# A minibinder against glycine cleavage system H protein

The starting design was a 65-residue helical minibinder that laid its second and third helices against a eukaryotic glycine cleavage system H protein. Every structure and effect described here is a prediction, with no binding measurements behind it.

Target: MAARSSIARAARQLASPATRLPRPFVCRSAAAPWSKQSFRPFSASAAIWEKKYTQDHEWVELAADGKTFTLGISSYAANALGDVVFVELPVVDSQFGAHDAIGAVESVKSASDIMTPLPGKVVEVNKALEAKPATINKSPEEEGWIAKLELEEGADPTEGLMSAEDYEKFTEA

Starting design: SEEEMRRLMREVMREFRENPPRDIREFLFEVMERFRGFLYSKEMQGLFREFVREIIREYARIYLQ

The predicted pose of the binder on its target:
Amino acid sequence: MAARSSIARAARQLASPATRLPRPFVCRSAAAPWSKQSFRPFSASAAIWEKKYTQDHEWVELAADGKTFTLGISSYAANALGDVVFVELPVVDSQFGAHDAIGAVESVKSASDIMTPLPGKVVEVNKALEAKPATINKSPEEEGWIAKLELEEGADPTEGLMSAEDYEKFTEA
Amino acid sequence: SEEEMRRLMREVMREFRENPPRDIREFLFEVMERFRGFLYSKEMQGLFREFVREIIREYARIYLQ
Repeated sequence: MAARSSIARAARQLASPATRLPRPFVCRSAAAPWSKQSFRPFSASAAIWEKKYTQDHEWVELAADGKTFTLGISSYAANALGDVVFVELPVVDSQFGAHDAIGAVESVKSASDIMTPLPGKVVEVNKALEAKPATINKSPEEEGWIAKLELEEGADPTEGLMSAEDYEKFTEA
Repeated sequence: SEEEMRRLMREVMREFRENPPRDIREFLFEVMERFRGFLYSKEMQGLFREFVREIIREYARIYLQ
């Protein structure tokens, strides 16, 4: 199988922007102090829709329909690669199993296979990356998305995935 | 066909070595466009992947050492 998922060469696990740091969002205007519970984020019930990460430094974001997911590489991986010069996109309609390599990101210094953590069929690719591969460096987790896949029926969309908080700790270790 | 693809690969590498590009991203984009019609199977895609890596290694050897 594709054994090497990413090149974490010289990548330091020093940055710890803890997204789980309990910052109180208080009502500073004090217009209605008893109507606010700033300690409980509203989005907790939507955790399955949040961006998740893999040990291979990919991110996955499940679409609202629960049937498709978007795949890309993390900012950590993009920084470790350096300036991207070429992106190998998967072919639309190709079927992949979990942990299959679907493409690659190439820089002058190194290359990283793009591994899908979930099984699925490619339904869309970000063609803009062919002409503008540096988009991976500029916006790896937004405009630099790589592919959208239709999740294989019956597959667990959360299997083997980390929250952003867990991923930050993983890259620090 | 694979034979035609390999012939084009040799031609492109010769062109590269005779006049190494200043903009590697633009060059690789043009290479992809020339090869798009050959990439109909995983085997052909694998050959192309190795070719791109060969170009990048040659670029680095020439400019970045």

The binder's I24, L28, M32, F48, V52 and I56 gathered around V85 and F86, a hydrophobic stretch of target strand. Along helix 2, R25 hydrogen-bonded to the backbone of target V84, F29 lay against E130 and A131, and R36 paired with E130. On helix 3, R49 formed a salt bridge with target E88, and R53 with E106 and D113. The binder's Y59 and L64 rested on target V108.

Each step was made on the working design, the best one up to that point, and compared with it.

## Step 1: R to M at position 25, R to Q at 36, K to M at 42, R to H at 53

These four substitutions were predicted to diminish binding sharply, and the variant could not be placed reliably. The arginines had held the target's V84 backbone, E130, E106 and D113, while K42 only grazed F96. Stripping so much positive charge from an acidic interface was a plausible cause, though no single substitution could be blamed.

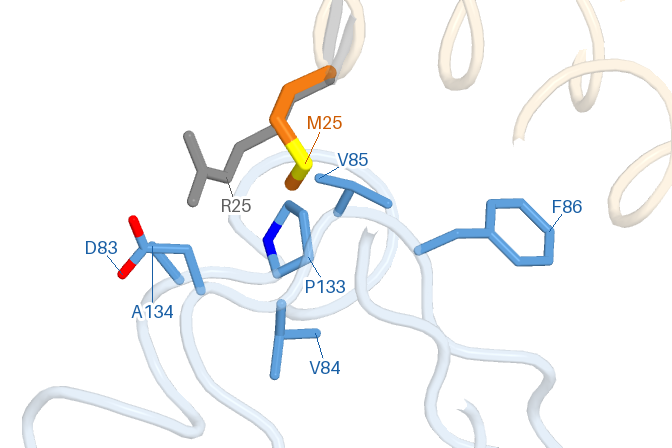
R to M at position 25, overlaid on the earlier pose near V84, V85 and P133, with the old side chain gray, the new one orange and target residues blue. In every panel, a dashed line is a polar contact in that particular model; the discussion ignores those that don't recur across predictions.

## Step 2: M to Q at position 32

This substitution was expected to help, and it entered the working design. Methionine on helix 2 had touched only target F86; glutamine kept that contact and also reached E130. A side chain of similar length with a polar tip probably suited this boundary between an aromatic ring and a carboxylate.

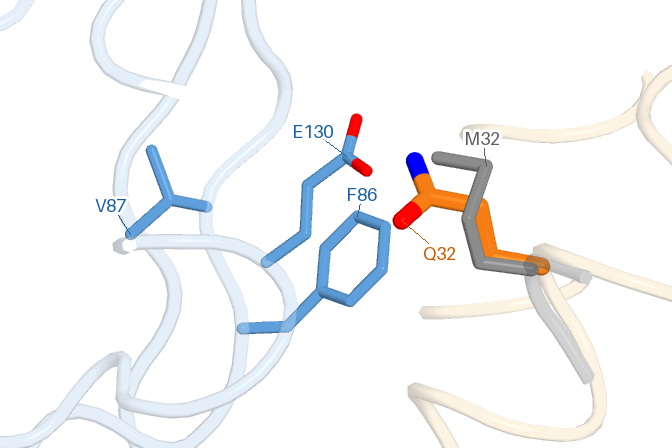
M to Q at position 32, with target F86, V87 and E130.

## Step 3: I to H at position 24, R to I at 25, F to Y at 29, V to I at 52

The combination was expected to hurt badly, and it gave no dependable docking. The original residues had covered target V85, F86, E130 and A131. Isoleucine could not make R25's hydrogen bond to V84, and histidine brought polarity next to V85; either may have contributed.

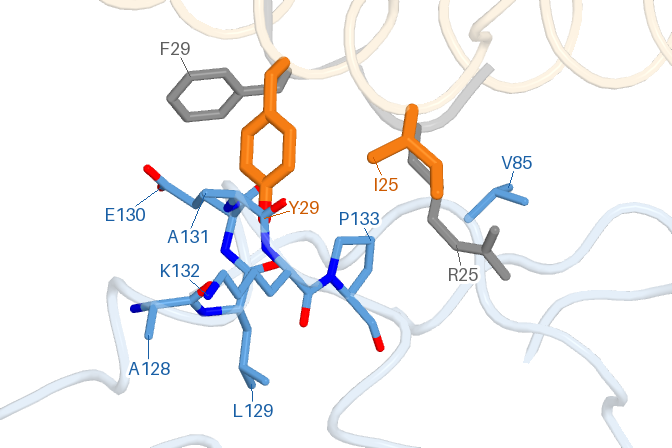
R to I at position 25 and F to Y at 29, overlaid on the earlier pose near target V85, E130, A131 and P133.

## Step 4: I to Y at position 24, F to R at 29, R to H at 49, I to L at 56

Together these were predicted to diminish binding greatly, leaving the binder's placement uncertain. Both isoleucines had met target V85, F29 had covered E130 and A131, and R49 had paired with E88. Shorter, mostly neutral histidine would struggle to replace that salt bridge, but the hydrophobic contacts were altered at the same time.

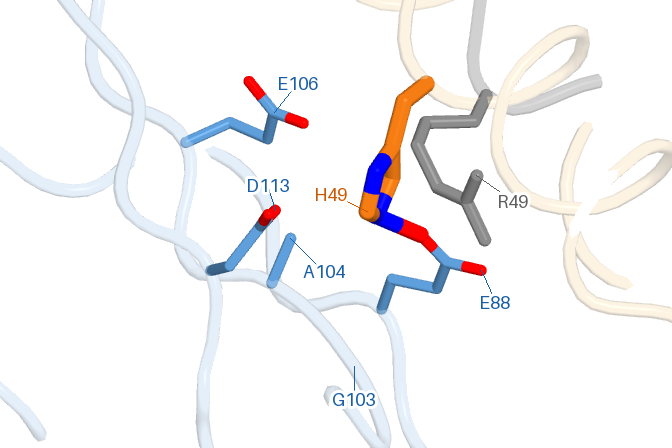
R to H at position 49, with target E88, A104 and E106.

## Step 5: F to L at position 29, F to M at 48, R to Y at 49, R to D at 53

A large loss of binding was predicted, with no trustworthy model of the complex. The rings of F29 and F48 had met target E130 and A131 and, lightly, F86. Both arginines had formed salt bridges, and aspartate at 53 would face the acidic E106 and D113, so repulsion was one likely factor.

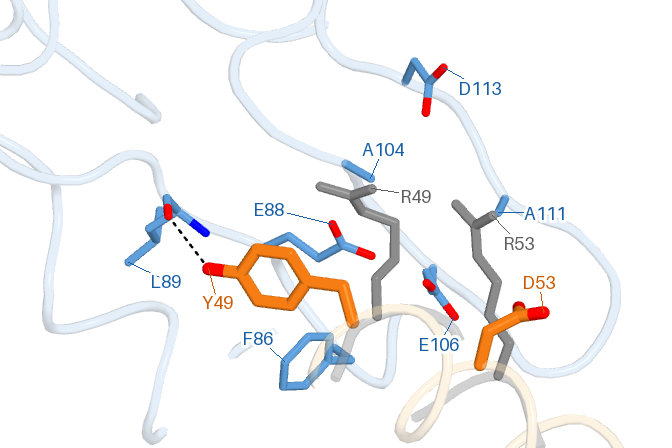
R to Y at position 49 and R to D at 53, with target E88, E106 and D113.

## Step 6: I to L at position 24, E to Q at 33, Q to R at 45, Y to W at 59

This set was predicted to boost binding, and all four substitutions were carried forward. L24 kept the contact with target V85. Q33 made no lasting contact, but it removed a negative charge that had sat close to E130. R45 lay against V91, which glutamine had only brushed, and the binder's F48 settled onto F86.

Meanwhile W59 touched target V108 more lightly than tyrosine had, and L64 left it. Relieved repulsion and closer contact along helix 3 may have outweighed those losses, although the credit could not be divided.

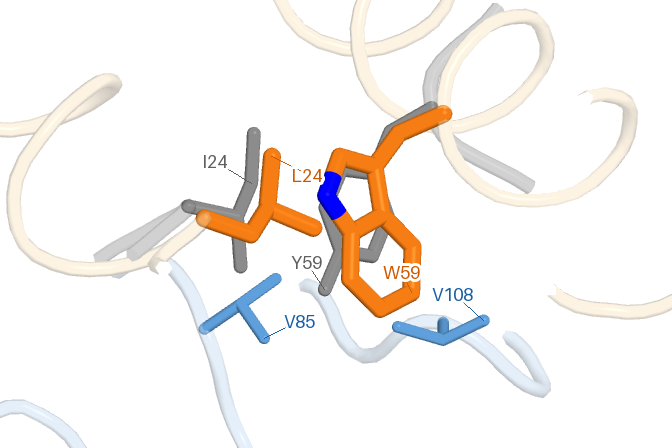
I to L at position 24 and Y to W at 59, with target V85 and V108.

## Step 7: L to A at position 28, F to M at 48, R to T at 53, I to L at 56

These changes were expected to hurt severely, and no convincing bound arrangement emerged. L28, F48 and I56 had between them covered target V85, F86 and V108. Alanine at 28 probably left a hollow in that cluster, while threonine at 53 could not keep the salt bridge to E106.

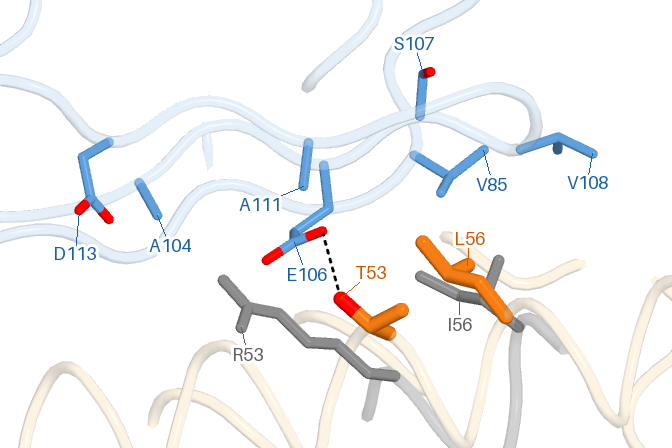
I to L at position 56 and R to T at 53, with target V85, E106 and V108.

## Step 8: E to Q at position 26

Predicted binding was essentially unchanged, and the substitution was not kept. Neither side chain at this helix 2 position engaged the target consistently, which probably explained why losing the charge mattered so little.

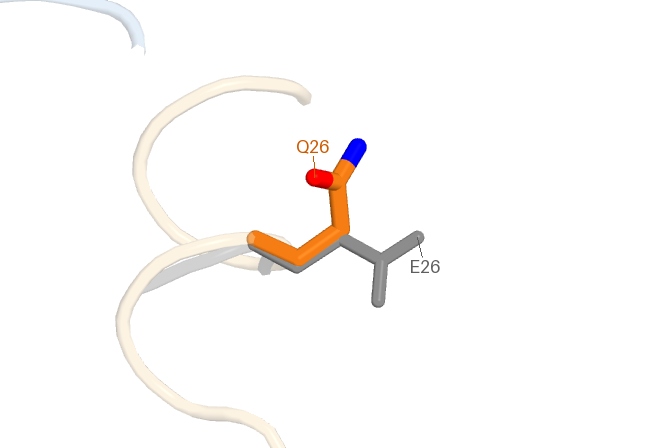
E to Q at position 26, with no target residue close enough to show.

## Step 9: Y to Q at position 40

The swap was expected neither to help nor to hurt, so tyrosine stayed. Position 40 lay in the loop between helices 2 and 3, where neither the ring nor the amide found a stable partner on the target.

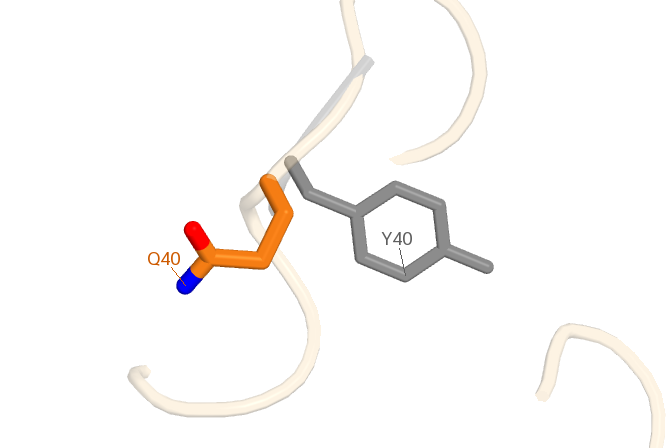
Y to Q at position 40, with no target residue near enough to draw.

## Step 10: R to Y at position 25

This single substitution was predicted to diminish binding steeply. Tyrosine still lay against target V85 and P133, but the hydrogen bond to the V84 backbone disappeared. Covering that surface was apparently not enough: the site, next to the acidic D83, seemed to need a flexible, positively charged side chain.

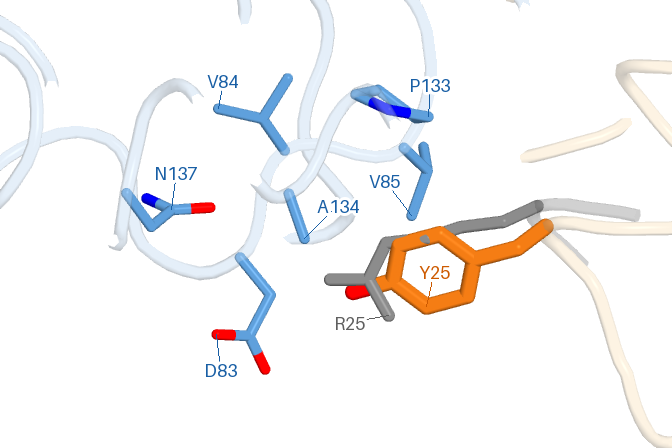
R to Y at position 25, with target D83, V84, V85 and P133.

## Step 11: R to F at position 53

Phenylalanine here was expected to hurt. Arginine had run alongside target E106 and formed a salt bridge with it, whereas the ring made only glancing contact. The loss probably came from leaving that carboxylate without its charged partner.

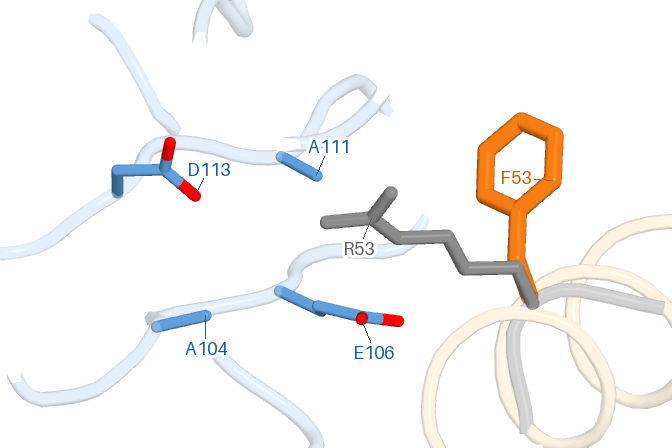
R to F at position 53, with target A104, E106 and D113.

## Step 12: L to V at position 24, Q to R at 32, R to N at 36, R to L at 49

The group was predicted to diminish binding. V24 still met target V85, and R32 kept F86 while forming a salt bridge with E130, taking over from position 36, where asparagine lost touch with the target. L49 spread across F86, E88, A104 and E106 but gave up the salt bridge to E88. Broader nonpolar contact may have been a poor exchange among acidic residues, though that substitution was not tested alone.

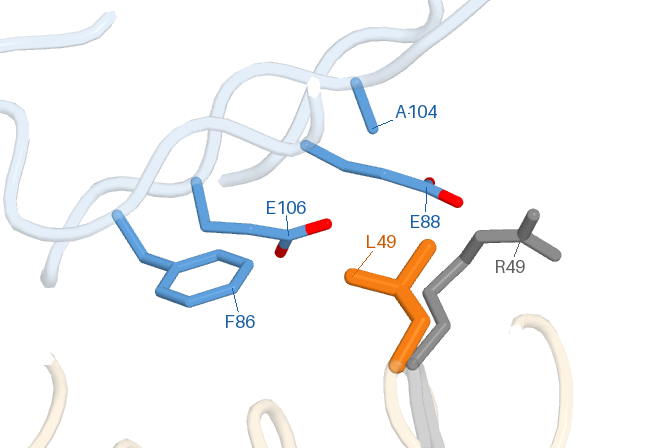
R to L at position 49, with target F86, E88, A104 and E106.

## Step 13: A to T at position 60

No appreciable change in binding was predicted, and alanine was retained. Both residues, late in helix 3, merely skimmed target V108. The binder's R49 picked up a salt bridge with E106 in this model, without evident benefit.

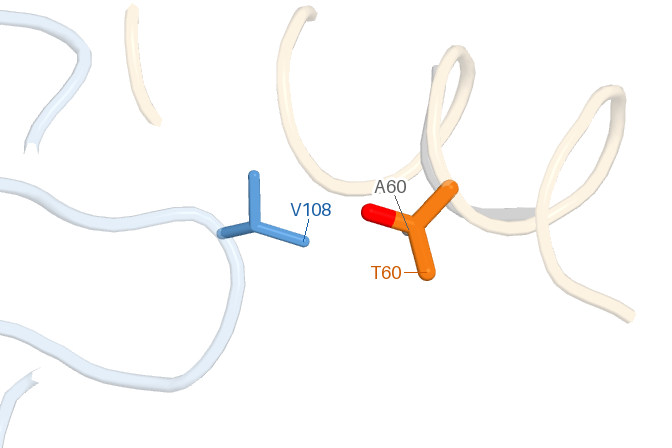
A to T at position 60, with target V108.

## Step 14: F to Y at position 29

Tyrosine was expected to perform about as well as phenylalanine, and it was not adopted. Both rings rested on target E130 and A131, so the added hydroxyl seemed tolerated but unused. This also made it an unlikely sole cause of the loss in step 3.

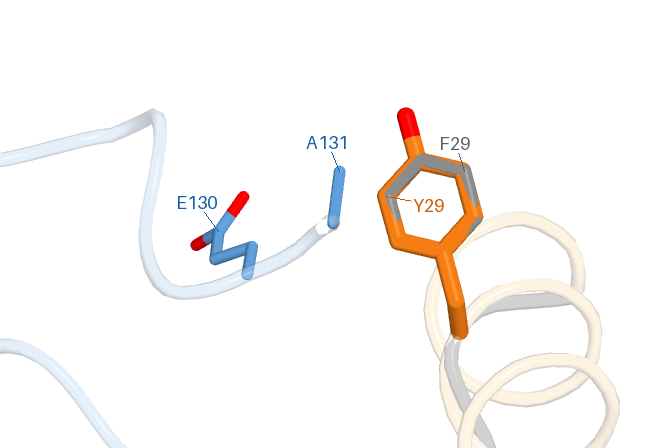
F to Y at position 29, with target E130 and A131.

## Step 15: V to A at position 52

Trimming this side chain was expected to hurt. Alanine still touched target F86, but the binder's Q32 lost its contact with that ring, and a new salt bridge from R49 to E106 did not compensate. Valine's extra bulk probably kept the cluster around F86 snug.

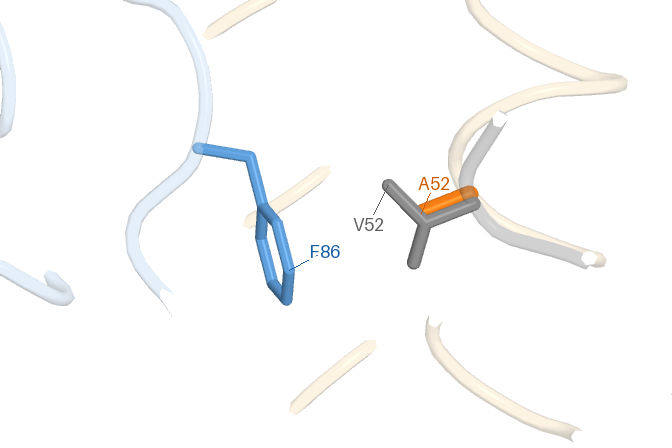
V to A at position 52, with target F86.

## Step 16: L to S at position 24, L to K at 28, R to T at 45, F to L at 48

Binding was predicted to diminish drastically, and the variant had no well-defined position on the target. The leucines and F48 had covered target V85 and F86, and R45 had reached V91. A small polar serine and a charged lysine probably suited the hydrophobic strand poorly, though all four changes may have contributed.

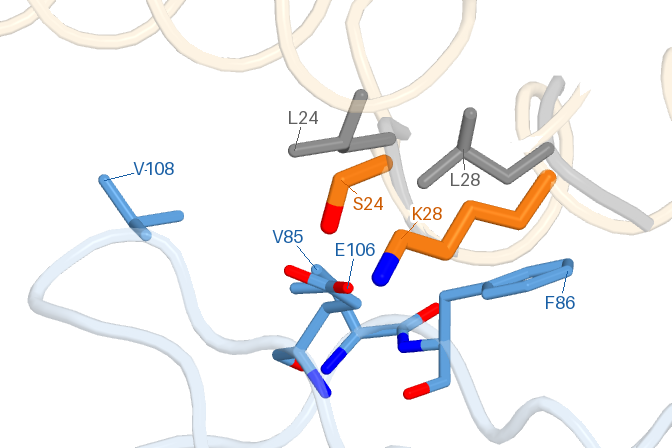
L to K at position 28 and L to S at 24, overlaid on the earlier pose near target V85 and F86.

## Step 17: R to K at position 25

Lysine was predicted to leave binding about where it was, so arginine remained. It preserved the contacts with target V85 and P133 and traded the V84 backbone hydrogen bond for a salt bridge with D83. Set beside tyrosine in step 10, this suggested that a long cationic side chain mattered more than the particular bond it made.

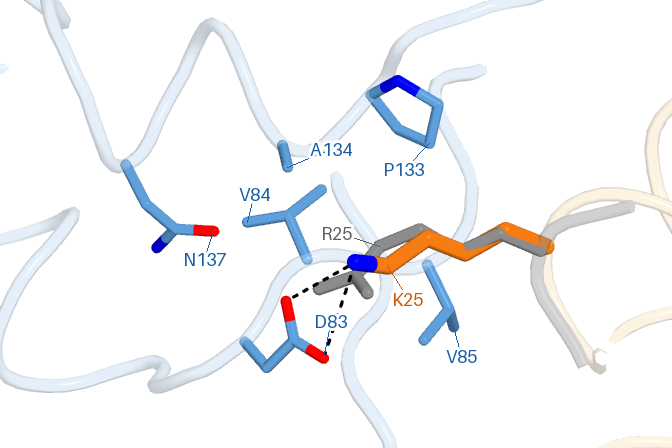
R to K at position 25, with target D83, V84, V85 and P133.

## Step 18: L to Y at position 24, R to K at 25, R to K at 45, V to L at 52

These substitutions were expected to hurt heavily, and the modelled docking became unreliable. K25 had been tolerated alone, and K45 kept the charge of the arginine beside target V91. Suspicion therefore fell on the larger Y24 and L52, which may have crowded target V85 and F86, though neither was isolated.

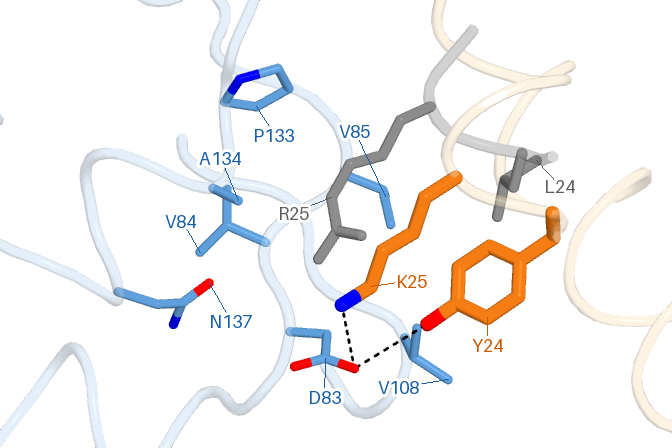
R to K at position 25 and L to Y at 24, with target D83, V84, V85 and V108.

## The final design

The best design overall was the one from step 6, carrying L24, Q32, Q33, R45 and W59. It was predicted to bind better than the starting design, with a confidently modelled interface.

Final design: SEEEMRRLMREVMREFRENPPRDLREFLFEVQQRFRGFLYSKEMRGLFREFVREIIREWARIYLQ

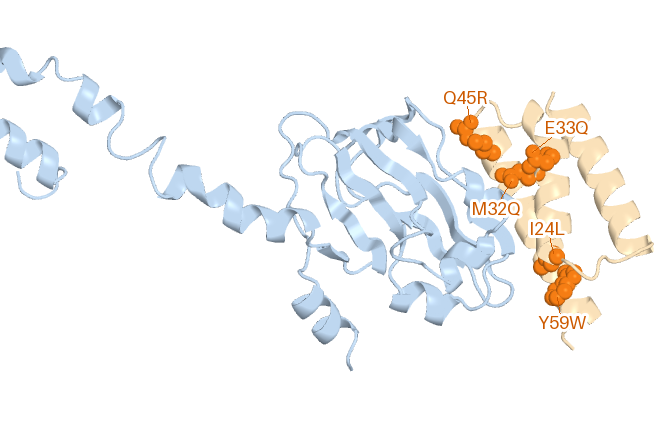
The whole final complex, with the target pale blue, the binder pale orange and the side chains that differ from the start as orange spheres.

## What this target wants from a binder

The predictions favored a close-fitting hydrophobic cluster over the target's V85 and F86, built from the binder's L24, L28, F48, V52 and I56. Shrinking position 52 was unfavorable on its own. Variants with polar or bulkier residues in the cluster also fared poorly, though always alongside other changes.

Around that center, the models favored polar and positive side chains facing the target's acids: arginine or lysine at binder position 25 near D83 and V84, arginine at 53 against E106, and glutamine at 32 between F86 and E130. The evidence was less direct for arginines at 36 and 49, which paired with E130 and E88, and for neutral Q33 and R45 near V91. Either phenylalanine or tyrosine served at 29, and the changes tried at 26, 40 and 60 made little difference.

Above all, the predictions argued against replacing the charged side chains at 25 and 53 with aromatic rings, or loosening the fit around the target's F86.